The surface covered by this 68-residue minibinder lies on 2-dehydro-3-deoxy-phosphogluconate aldolase from Eubacteriales, where helices from both ends of the enzyme's chain meet neighbouring loops. It combines a largely nonpolar patch with an exposed histidine, a pair of glutamates and some arginines.

Target sequence: METIKKIFSHLGVIPVVVINDPKDALPLAEALIEGGLPCAEVTLRTEAAEASIRLISQTYPDMLVGAGTVLTLDQVKRTAAAGAKFIVSPGFDPEIVDYCISEQIPVFPGCMTSSEIIQAVKRGLTAVKFFPAQPAGGPAMLKALSAPFPGLSFMPTGGIGPDNLADYLSLKPVLCCGGSWMVKQSLIQAGEFSKIASLAREARELVLQIRK

Starting binder: MTFFEGLEAISREFGEDAEAALNEFHRQFREWREEARRTGIDPNDPVAEDRAKREILAAVLAEFRALR

In the starting model, the binder's first helix covered the nonpolar patch, its second ran past the histidine toward the glutamates, and its third reached an aspartate in a target loop. All structures here were predicted, and every binding outcome was computed from them rather than measured. Each step made one mutation in the parent sequence, meaning the best design up to that point.

Step 1 was T2K, in the loop leading into the binder's first helix, where the threonine rested against target P61. Predicted affinity fell sharply, and the mutation was dropped. The variant could not be placed reliably on the target. A short threonine may suit the space beside the proline, or help start the helix, in a way that a long lysine cannot.

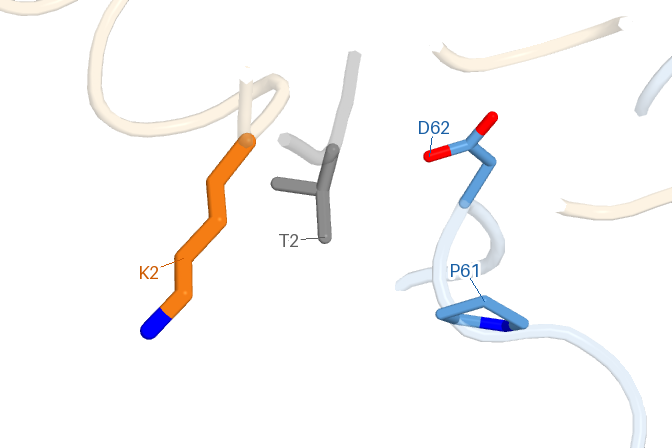
Binder T2K laid onto the parent's pose near target P61 and D62, with the old side chain in gray, the new one in orange and target residues in blue. The close-ups each come from a single predicted structure, whose polar contacts are dashed; only those that persist from model to model count as bonds in the text.

Step 2, H26N, changed a second-helix histidine that hydrogen-bonded to target H10 and the backbone of target G36, while lying against both and against target R204. The variant scored far below the parent sequence and had no dependable bound model. Asparagine can also form hydrogen bonds, but it probably lacked the reach and flat surface of the ring.

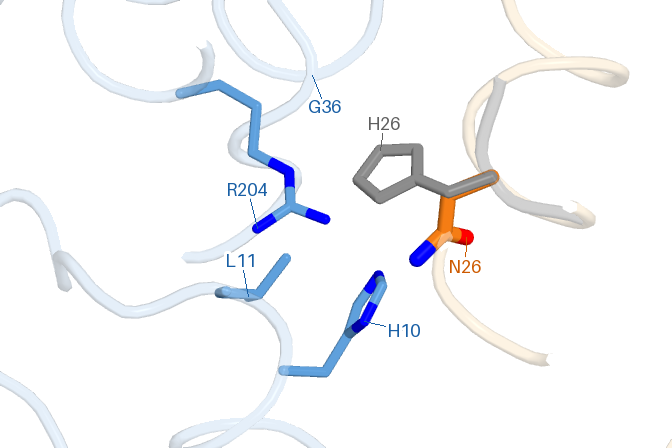
Binder H26N overlaid on the parent's pose, with target H10, L11, G36 and R204.

Step 3 was E34D, shortening a glutamate on the binder's second helix that formed a salt bridge with target R201. Predicted binding was essentially unchanged, so the parent sequence stayed. The aspartate kept the bridge and also sat near the target's own E34, a like charge. Either acid apparently served about equally well.

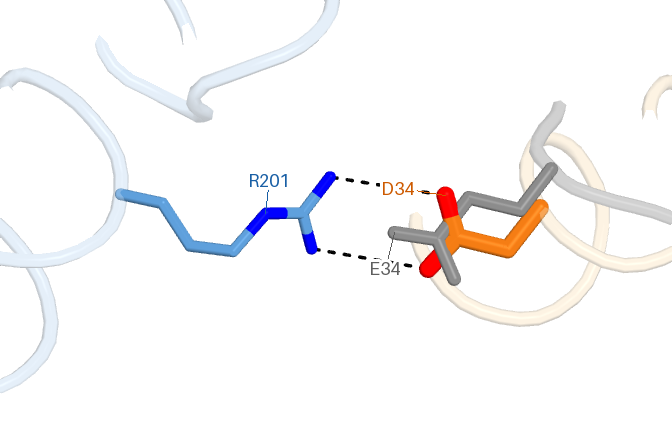
Binder E34D beside target R201.

Step 4, E19S, replaced a second-helix glutamate that had no consistent contact with the target. Predicted binding was improved, and S19 became part of the parent sequence. The serine had no regular partner either, but elsewhere binder R30 came to rest against target R201, and binder H26 lost its packing against target R204. These shifts do not clearly explain the gain, which may have been indirect.

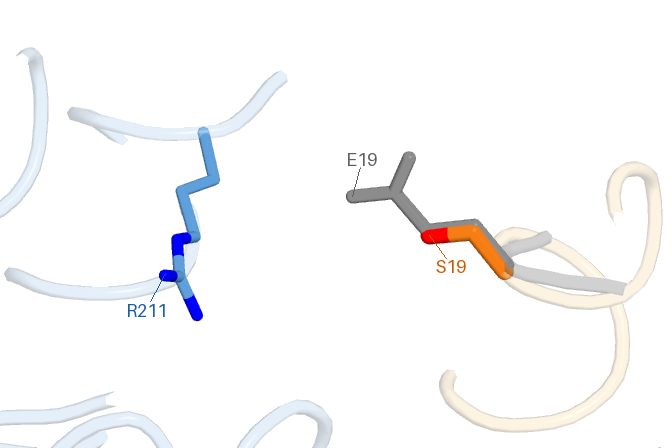
Binder E19S shown with target R211.

Step 5 tried H26F in the new parent sequence, where the histidine still touched and hydrogen-bonded to target H10 and G36. The mutation was predicted to be severely damaging, and the binder's position became uncertain. Phenylalanine offers a ring without hydrogen-bonding groups, whereas asparagine offered those groups without a ring. Together the results suggested that this site needed both.

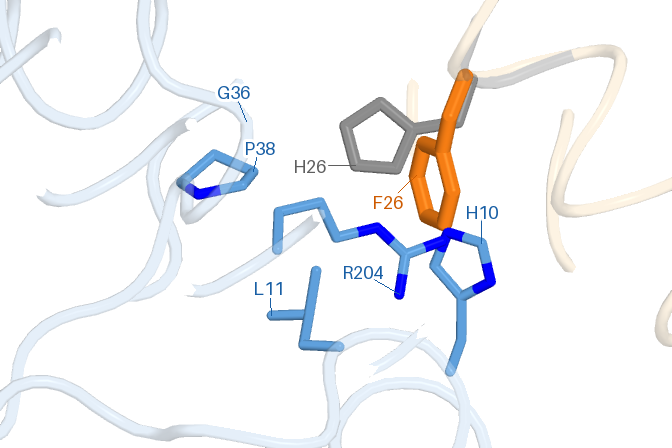
Binder H26F superimposed on the parent's pose among target H10, L11, G36, P38 and R204.

Step 6 was R33Y, farther along the second helix. This arginine made salt bridges with target E30 and E34 and leaned on target I33. The variant was expected to be a much weaker binder, and no trustworthy complex emerged. Lost charge pairing and a poor fit for the broad, rigid ring were both possible causes, which this mutation alone could not separate.

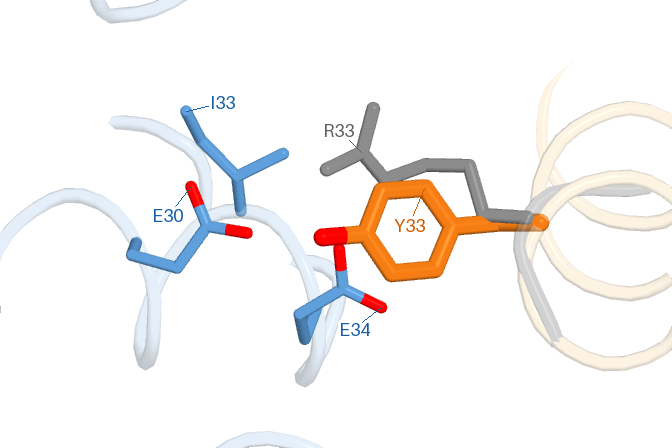
Binder R33Y placed on the parent's pose, with target E30, I33 and E34.

Step 7, N23E, altered a second-helix asparagine that hydrogen-bonded to target R204 and sat against target L208. Predicted binding was greatly reduced. Yet the glutamate kept the L208 contact, touched target H10 and formed a salt bridge with R204, so the contacts do not account for the loss. One possibility is that removing water from a partly buried carboxylate cost more than the ion pair returned.

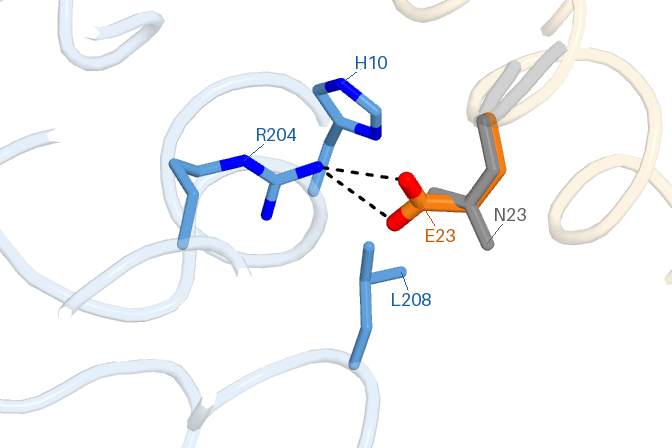
Binder N23E with target H10, R204 and L208.

Step 8 was L7R, at a first-helix leucine that lay against target H10. Predicted affinity fell steeply, leaving no well-defined binding arrangement. The leucine probably supplied a compact nonpolar surface for the histidine ring, a role poorly filled by a long, charged side chain.

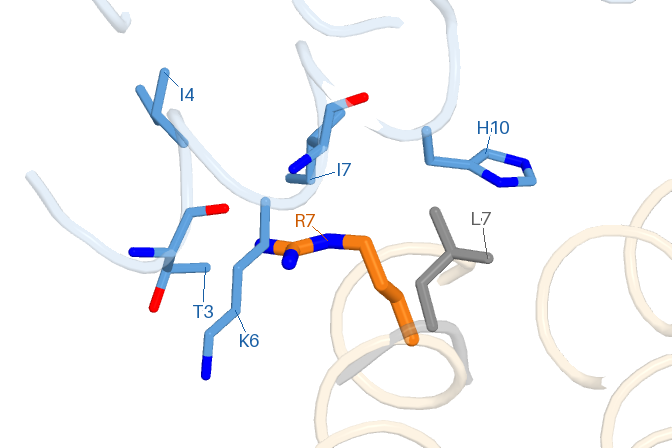
Binder L7R overlaid on the parent's pose beside target T3, I4, K6, I7 and H10.

Step 9, E8Y, changed the next residue of the binder, a glutamate that only grazed target T3. It scored far below the parent sequence, and its placement was unreliable. So slight a contact does not explain so large a loss. The glutamate might have mattered through the binder's own helix or its overall charge.

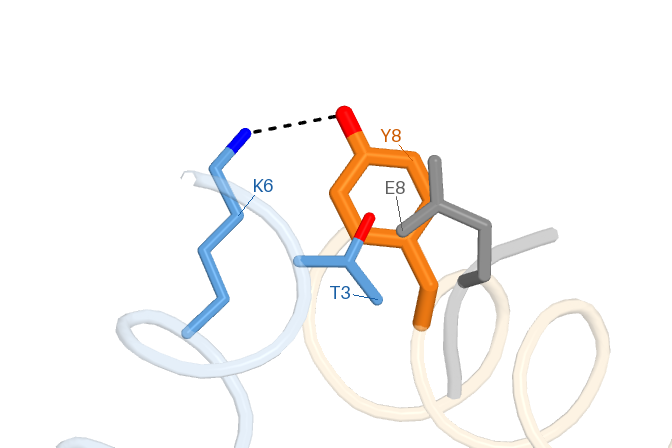
Binder E8Y near target T3 and K6.

Step 10 returned to the binder threonine next to target P61 with T2L. This was predicted to be highly damaging, with no convincing docked structure. Since both a charged and a nonpolar replacement had fared badly, the likelier requirement was something particular to threonine, such as its small size or a hydroxyl able to cap the first helix.

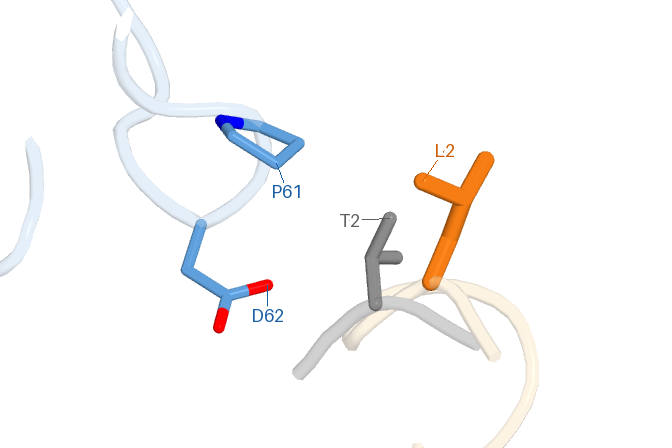
Binder T2L laid onto the parent's pose next to target P61 and D62.

Step 11 was R30K. This second-helix arginine contacted target G36 and R201, which put two positive charges close together. Predicted binding was strongly reduced, and the model was too uncertain to assign contacts to the lysine. It may have preserved the repulsion while giving up the packing provided by arginine's flat guanidinium group.

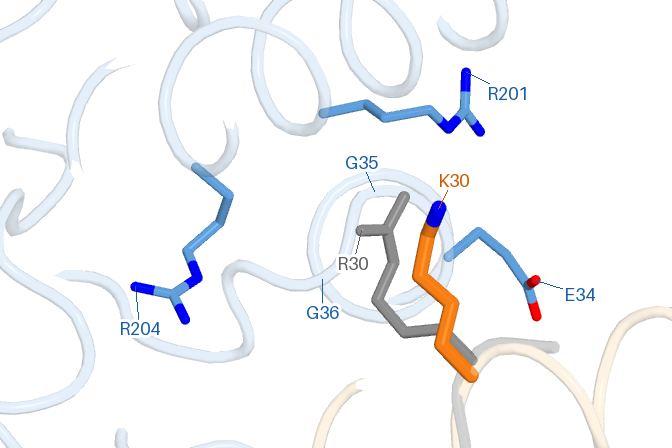
Binder R30K with target E34, G35, G36, R201 and R204.

Step 12, F3Y, added a hydroxyl to a first-helix phenylalanine that nestled against target P38 and D62 and hydrogen-bonded to D62 through its backbone. The variant was expected to be a far weaker binder, and its orientation on the target was unresolved. The ring may have occupied a snug space with neither room nor a partner for an extra polar group.

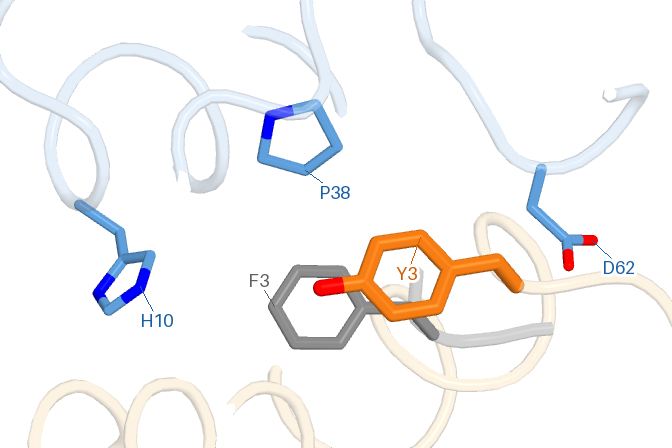
Binder F3Y alongside target H10, P38 and D62.

Step 13 was F4D, at the adjacent binder phenylalanine, which fitted among target I7, P38, D62, M63 and L64. Predicted affinity fell a long way, and no credible complex was obtained. Aspartate would leave this mostly hydrophobic surface unfilled and bring a negative charge near target D62, and either effect could have contributed.

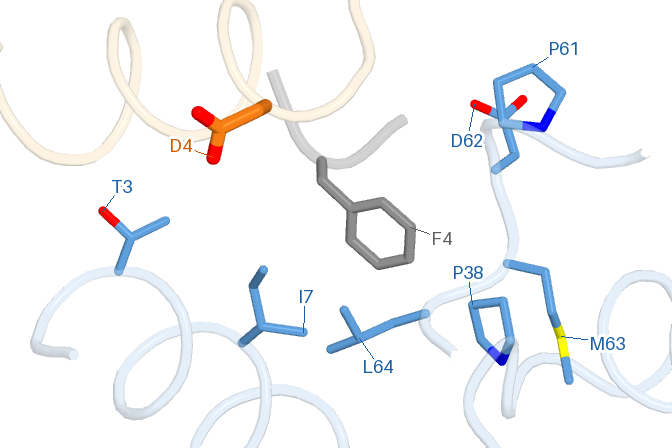
Binder F4D superimposed on the parent's pose among target T3, I7, P38, P61, D62, M63 and L64.

Step 14, L22Q, replaced a second-helix leucine that made only glancing contact with target H10 in the parent sequence. The variant scored much lower and could not be docked with confidence. That light contact offers little explanation, though the leucine may also have helped hold the binder's helices together, a job less suited to polar glutamine.

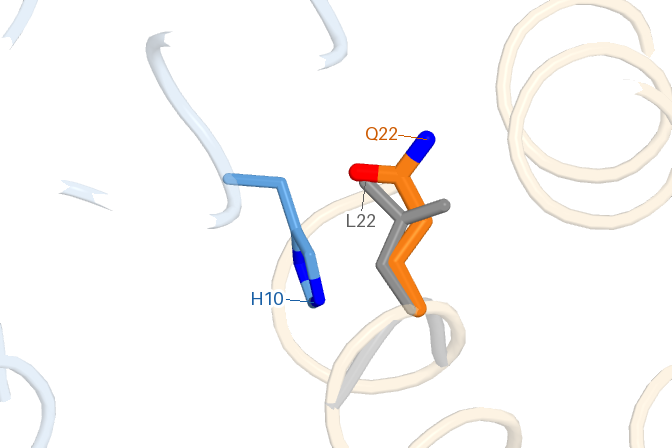
Binder L22Q beside target H10.

Step 15 was E8R, reversing the charge of the binder glutamate that brushed target T3. Predicted binding was heavily reduced, with no clear bound position. Tyrosine and arginine both added bulk and removed a negative charge, so either property might have mattered, but the direct contacts left the question open.

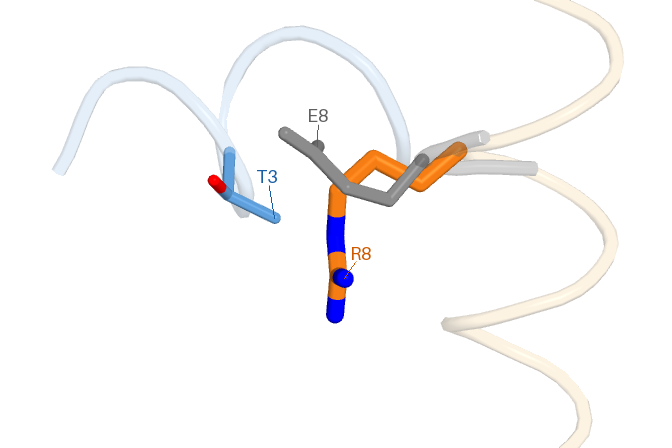
Binder E8R shown with target T3.

Step 16, R33I, revisited the binder arginine that paired with target E30 and E34 and touched target I33. The mutation was predicted to be tolerated, with no clear gain, so the parent sequence kept arginine. The isoleucine rested on target E34, while binder H26 regained contact with target R204 and binder R30 picked up target G35. The salt bridges from this position thus seemed replaceable, which pointed to shape or bulk as the likelier trouble with tyrosine.

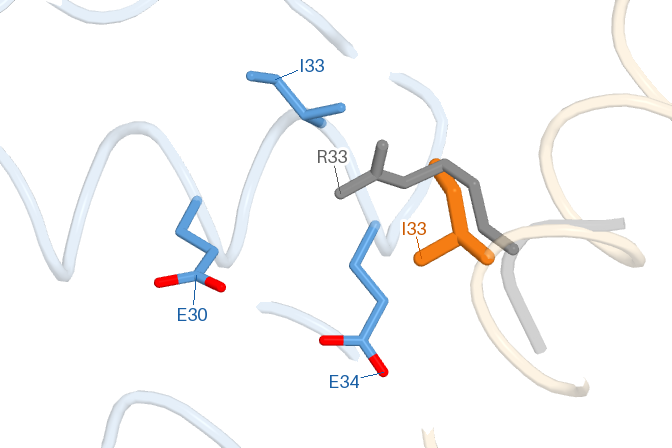
Binder R33I with target E30, I33 and E34.

Step 17 was R30L, at the binder arginine that lay against target G36 and the like-charged target R201. Predicted affinity rose markedly, and the mutation was kept. The leucine settled against target E34 and G36, while the salt bridge from binder E34 to target R201 disappeared. A neutral side chain probably relieved the repulsion and fitted closely over the glycine, where the lack of a side chain leaves the backbone accessible. That reading also fitted the result for lysine, which retained the positive charge.

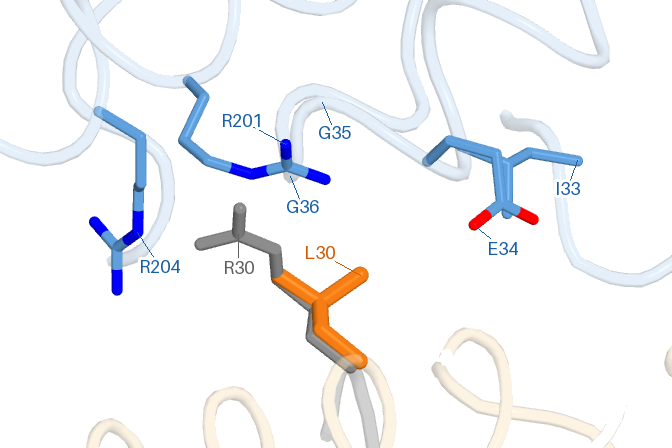
Binder R30L among target I33, E34, G35, G36, R201 and R204.

The best design overall was E19S+R30L, which scored far above the starting binder and had a confidently predicted interface.

Its sequence: MTFFEGLEAISREFGEDASAALNEFHRQFLEWREEARRTGIDPNDPVAEDRAKREILAAVLAEFRALR

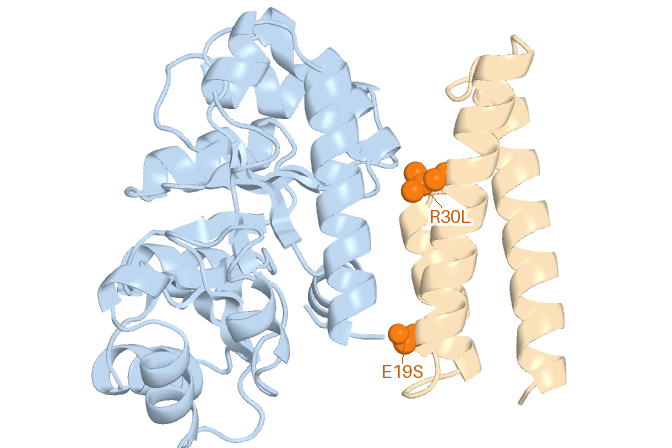
The whole final complex, with the target in pale blue, the binder in pale orange and the side chains changed by E19S+R30L as orange spheres.

For this target, the predictions favored a hydrophobic anchor on the binder's first helix: F3 against target P38 and D62, and F4 in the patch around target I7, P38, M63 and L64. Around target H10, they favored leucines at binder positions 7 and 22 and a histidine at 26, whose ring could both pack and hydrogen-bond. Neutral N23 was preferred to glutamate opposite target R204 and L208, and leucine was much preferred to either positive residue tried at binder position 30, near target G36 and R201.

Toward the edges, the best model paired binder R33 and R37 with target E30 and E34, binder N44 with target E30, and binder K53 with target D62. Of these binder positions only 33 was varied, and it accepted isoleucine but not tyrosine. The predictions also favored serine over glutamate at binder position 19, and keeping binder T2 and E8 despite their modest contacts. They argued against putting polar or charged groups into the hydrophobic contacts, keeping a positive charge beside target R201, and assuming that a new salt bridge or a conservative-looking swap would be harmless.